The target was profilin from Sordariomycetes.

Target sequence: MSWQAYVDDSLVKSGHIDKAAIISVAGDSVWATSAGFTIKPEEMKNIANIVTGAAGASDKALAEGVHVGGERYVVFKSEDRSLYGRQGRTGILAVKTTQAILVGHYGEGVQAGNAAQTVEALADYLIKVGY

Starting nanobody, numbered sequentially rather than by an antibody scheme: QVQLVESGGGLVQAGGTLKLSCAASGSIDLIYSLAWYRQAPGKQRELVASILFNDLTNYADSVKGRFTISKDNAENTLYLRMNSLKPEDTAVYYCKAELPPGYGGGDYWGQGTQVTVSS

All structures and outcomes here were computed, and none was measured in an assay.

## Step 1: Y32T/N54Y

In the binder's CDR1, Y32 lay against target M1, Y6, S10 and Y125, while N54 in CDR2 only grazed target S10. On a first pass, Y32T/N54Y seemed to hurt predicted binding severely, and the starting sequence remained the working design. The variant could not be placed reliably on the target. Threonine probably could not fill the space left by the ring, although the bulkier residue at 54 may have contributed.

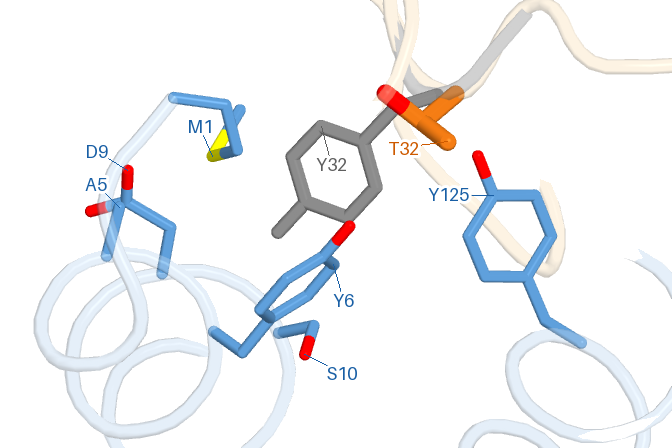
Y32T overlaid on the earlier pose near target M1, Y6, S10 and Y125, with the old side chain gray, the new one orange and target residues blue. Each close-up shows one of several predicted models, with close polar atoms joined by dashes; the description keeps to bonds found in a majority of the models.

## Step 2: L56Y/N58T/Y103R

In CDR2, L56 rested on target K13 and S14, and N58 had no stable contact. In CDR3, Y103 touched target V129 and hydrogen-bonded to its backbone. The predicted interface of L56Y/N58T/Y103R was worse than that of the working design, and the mutations were dropped. Y56 added a hydrogen bond to the backbone of target K13, and binder Y32 gained one to target S10. However, R103 kept only the hydrogen bond to V129, and binder L52 left S10. The new polar contacts apparently did not repay the lost packing.

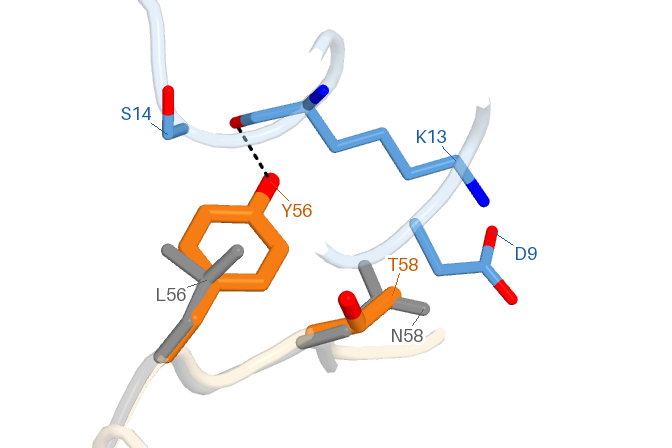
L56Y and N58T beside target D9, K13 and S14.

## Step 3: Y32A/F53K

Two binder aromatics were replaced: Y32, which contacted target M1, Y6, S10 and Y125, and F53 in CDR2, which covered target S10, A121, L122 and Y125. The call for Y32A/F53K was that predicted binding was sharply down, so the pair was discarded. No dependable binding mode emerged. Alanine probably left a cavity and lysine brought charge to a largely nonpolar patch, but the two effects were not separated.

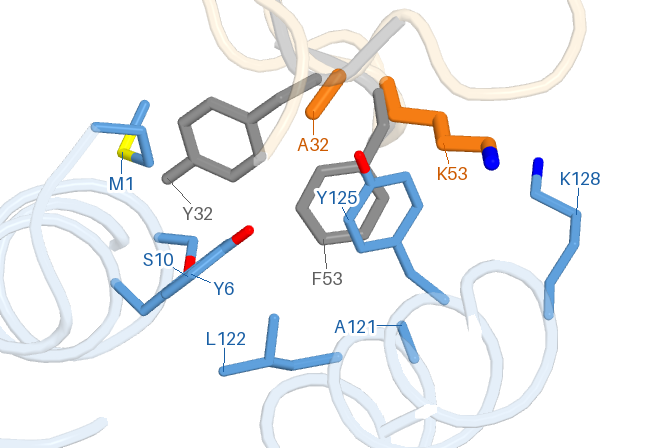
Y32A/F53K overlaid on the earlier pose near target Y6, S10, A121, L122 and Y125.

## Step 4: L30T/P100I

L30 in CDR1 and P100 in CDR3 both leaned on target V129, and the L30 backbone hydrogen-bonded to target Y125. When L30T/P100I was introduced, modelled binding was greatly weakened, and the working design stood. The binder's position became uncertain. Both new residues branch close to the backbone and may have distorted their loops, particularly without the constraint of proline.

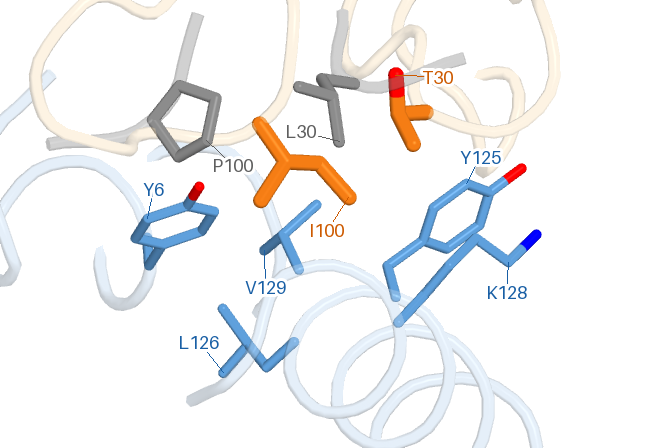
L30T/P100I near target Y125, K128 and V129.

## Step 5: Y32F/N54D/E98R

Binder Y32 sat among target M1, Y6, S10 and Y125, binder N54 brushed S10, and E98 in CDR3 touched M1. At first look, Y32F/N54D/E98R seemed to help predicted binding, and it became the working design. F32 kept the tyrosine's contacts and added target D9. R98 stayed on M1 and formed a salt bridge with D9, while D54 remained peripheral. Binder L52 lost contact with D9, and binder F53 with S10. Swapping a negative charge for a positive one near an aspartate plausibly helped, though no mutation was tested alone.

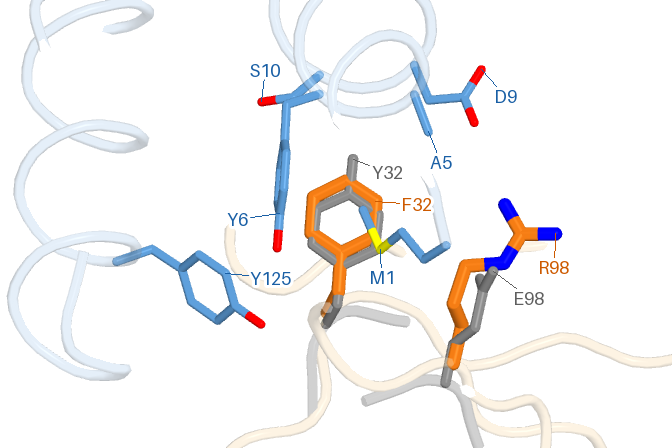
Y32F and E98R near target M1, Y6, D9, S10 and Y125.

## Step 6: D29S/P101I

D29 in CDR1 hydrogen-bonded through its backbone to target K128. P101 in CDR3 touched target M1 and Y6 and made a backbone hydrogen bond to target Y131. The computed interface of D29S/P101I was better than that of the working design, and both mutations were carried forward. S29 kept the bond to K128. I101 spread across target M1, S2, W3, Y6 and Y131, its backbone now bonding to Y6. Binder L30 and P100 gained packing on target K128 and Y125, respectively, while binder Y103 lost its hydrogen bond. The broader nonpolar contact of I101 was the likeliest cause, although D29S may have shared in it.

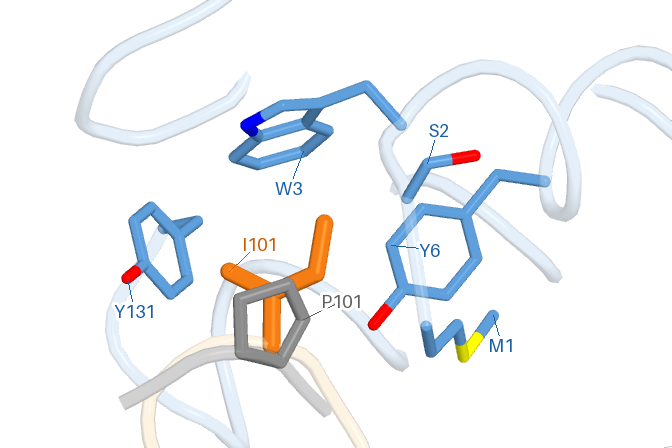
P101I among target M1, S2, W3, Y6 and Y131.

## Step 7: F32L

Binder F32 contacted target M1, Y6, D9, S10 and Y125, with a backbone hydrogen bond to Y125. For F32L, the prediction was that binding fell steeply, so phenylalanine stayed. The variant had no well-defined placement. Because leucine is also nonpolar, this single mutation suggested that the site needed the size and flat shape of an aromatic ring.

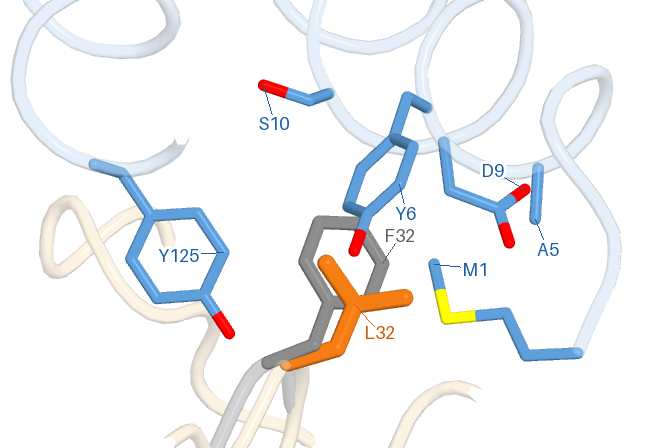
F32L overlaid on the earlier pose near target M1, Y6, D9, S10 and Y125.

## Step 8: L52G

L52 in CDR2 touched only target S10. Introducing L52G into the working design weakened predicted binding drastically, and it was rejected. No reliable complex was obtained. One lost contact hardly explained so large an effect. The leucine may also have braced neighbouring binder residues, or glycine may have loosened the loop carrying F53.

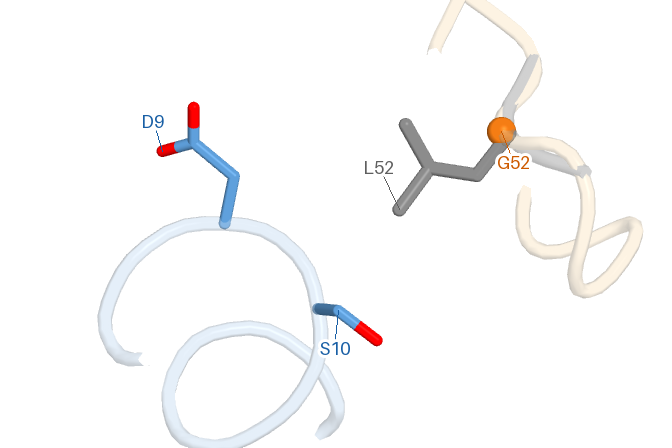
L52G overlaid on the earlier pose beside target D9 and S10.

## Step 9: L30G/F53L/Y103R

Binder L30 rested on target K128 and bonded through its backbone to target Y125. Binder F53 covered target A121, L122 and Y125, and binder Y103 met target V129. On a quick reading, L30G/F53L/Y103R appeared very harmful to predicted binding, and it was set aside. The binder's orientation was unresolved. Removing nonpolar surface from all three loops probably cost too much packing, but no single mutation could be blamed.

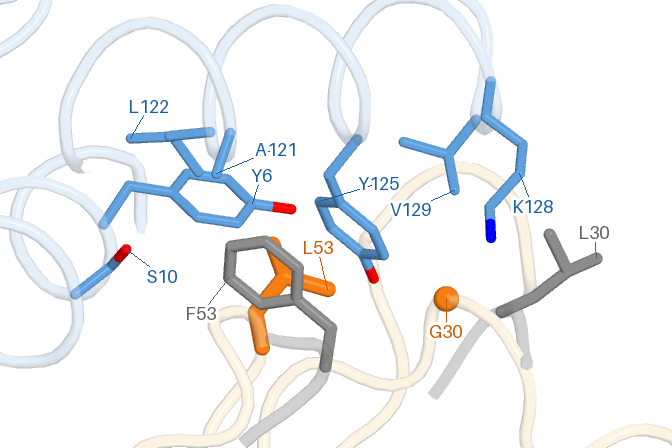
L30G and F53L overlaid on the earlier pose near target A121, L122, Y125 and K128.

## Step 10: I31F

I31 in CDR1 made only glancing contact with target Y125. The predicted interface of I31F was better than that of the working design, and the mutation was kept. F31 also only grazed Y125, so the contacts did not explain the gain. The larger ring may have steadied the loop between binder L30 and F32.

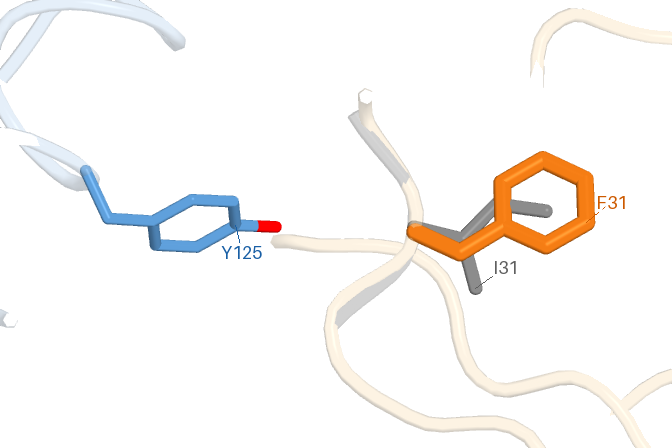
I31F beside target Y125.

## Step 11: F32M/G102D

Binder F32 spanned target M1, Y6, D9, S10 and Y125, while G102 in CDR3 just reached target Y131. The verdict on F32M/G102D was that modelled binding was far down, and neither mutation was retained. M32 kept the backbone hydrogen bond to Y125 but packed only against target A5 and Y6. D102 lay against Y131 and hydrogen-bonded to it, yet binder F53, P100 and I101 each lost an interaction. Losing the ring probably loosened the surrounding interface, although a cost from replacing glycine could not be excluded.

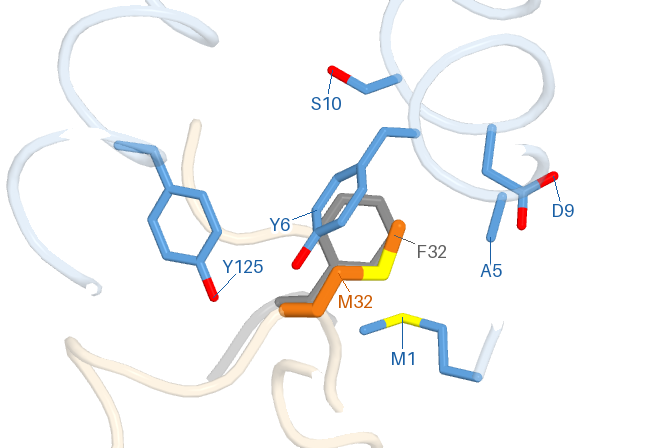
F32M near target M1, A5, Y6, D9, S10 and Y125.

## Step 12: N58D

N58 in CDR2 had no persistent contact with the target. When N58D was introduced, predicted binding was weakened, and asparagine was retained. D58 made no steady contact either, but the salt bridge between binder R98 and target D9 disappeared. The added negative charge may have competed for the arginine or been unfavourable near the acidic D9.

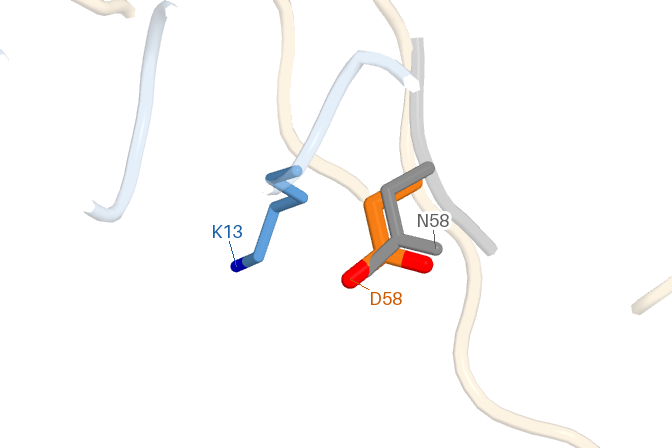
N58D shown with target K13.

## Step 13: F31V/L52R/P100F

Binder F31 skimmed target Y125, binder L52 touched target S10, and binder P100 lay against target Y125 and V129. A first pass on F31V/L52R/P100F pointed to a heavy loss of predicted binding, leaving the working design unchanged. No trustworthy arrangement of the two chains was found. Arginine and phenylalanine may have crowded positions suited to smaller residues, and valine removed the ring favoured in step 10.

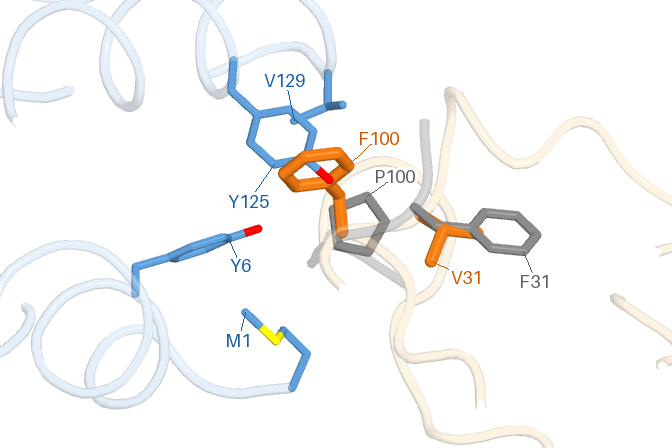
F31V and P100F overlaid on the earlier pose near target M1, Y6, Y125 and V129.

## Step 14: F32D/G102F/G106L

Binder F32 bridged the target's N-terminal region and Y125. In CDR3, G102 and G106 lightly touched target Y131 and M1, respectively. The computed interface of F32D/G102F/G106L was far worse than that of the working design, which was retained. The binder adopted a different pose. D32 touched target M1 and Y125 and hydrogen-bonded to target Y6 and Y125. F102 covered target M1, A5, Y6, D9 and S10, and L106 found no stable partner. The new ring thus took over much of the surface vacated by F32, suggesting that this patch preferred an aromatic group.

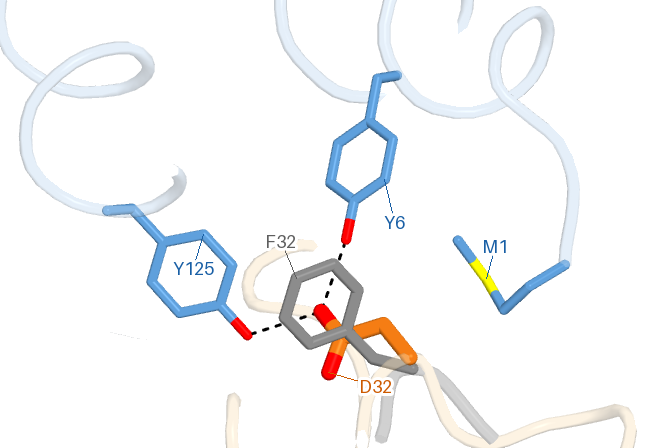
F32D near target M1, Y6 and Y125, with the old binder overlaid on the new pose.

## Step 15: L30A/I101P

Binder L30 leaned on target K128, and binder I101 covered target M1, S2, W3, Y6 and Y131. The call for L30A/I101P was a large drop in expected binding, and the pair was discarded. A30 kept the backbone hydrogen bond to target Y125 but no longer reached K128. The restored P101 merely grazed Y131, and binder P100 came away from Y125. Lost packing at both positions was the probable cause, consistent with step 6.

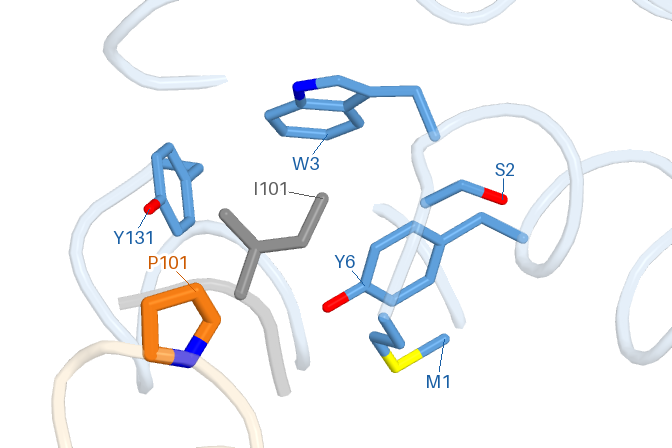
I101P near target M1, S2, W3, Y6 and Y131.

## Step 16: S29E/R98H

Binder S29 bonded through its backbone to target K128, while binder R98 touched target M1 and paired with target D9. With S29E/R98H introduced, predicted binding was greatly weakened, and the variant was rejected. E29 formed a salt bridge with K128 in place of the backbone bond. H98 stayed against M1 and hydrogen-bonded to its backbone, but the D9 salt bridge was gone, as was the contact of binder P100 with target Y125. Histidine, shorter and mostly neutral, probably could not stand in for arginine, though S29E may also have been costly.

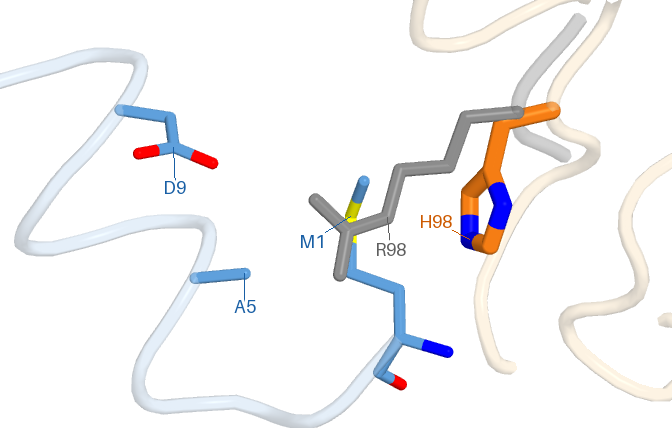
R98H near target M1, A5 and D9.

## Final design and target preferences

The best design was the one reached in step 10. It carried D29S/I31F/Y32F/N54D/E98R/P101I and was predicted to bind far better than the starting nanobody, with a confidently modelled interface.

Final sequence: QVQLVESGGGLVQAGGTLKLSCAASGSISLFFSLAWYRQAPGKQRELVASILFDDLTNYADSVKGRFTISKDNAENTLYLRMNSLKPEDTAVYYCKARLPIGYGGGDYWGQGTQVTVSS

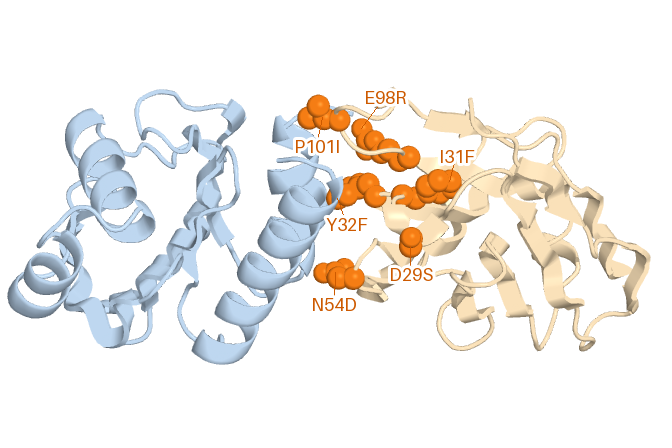
The final complex, with the target pale blue, the binder pale orange and side chains that differ from the start as orange spheres.

The predictions favoured a largely nonpolar binder surface spanning the target's N-terminal and C-terminal helices. Its centre was an aromatic ring at binder position 32, against target M1, Y6, D9, S10 and Y125. Around it, the preferred designs had phenylalanine at 53 on target A121, L122 and Y125, isoleucine at 101 near target W3 and Y6, and arginine at 98 paired with target D9. Leucine at 30, proline at 100 and tyrosine at 103 covered the target's C-terminal helix. Evidence for these surrounding positions came from combined mutations, whereas single mutations supported binder F31, F32, L52 and N58.

The predictions disfavoured non-aromatic residues at binder position 32, glycine at 52 and negative charge at 58, along with combinations that shrank 30 or 101 or removed the ring at 53. Variants that gained hydrogen bonds or a salt bridge at the rim while giving up packing or the pairing with target D9 were all predicted to bind less well.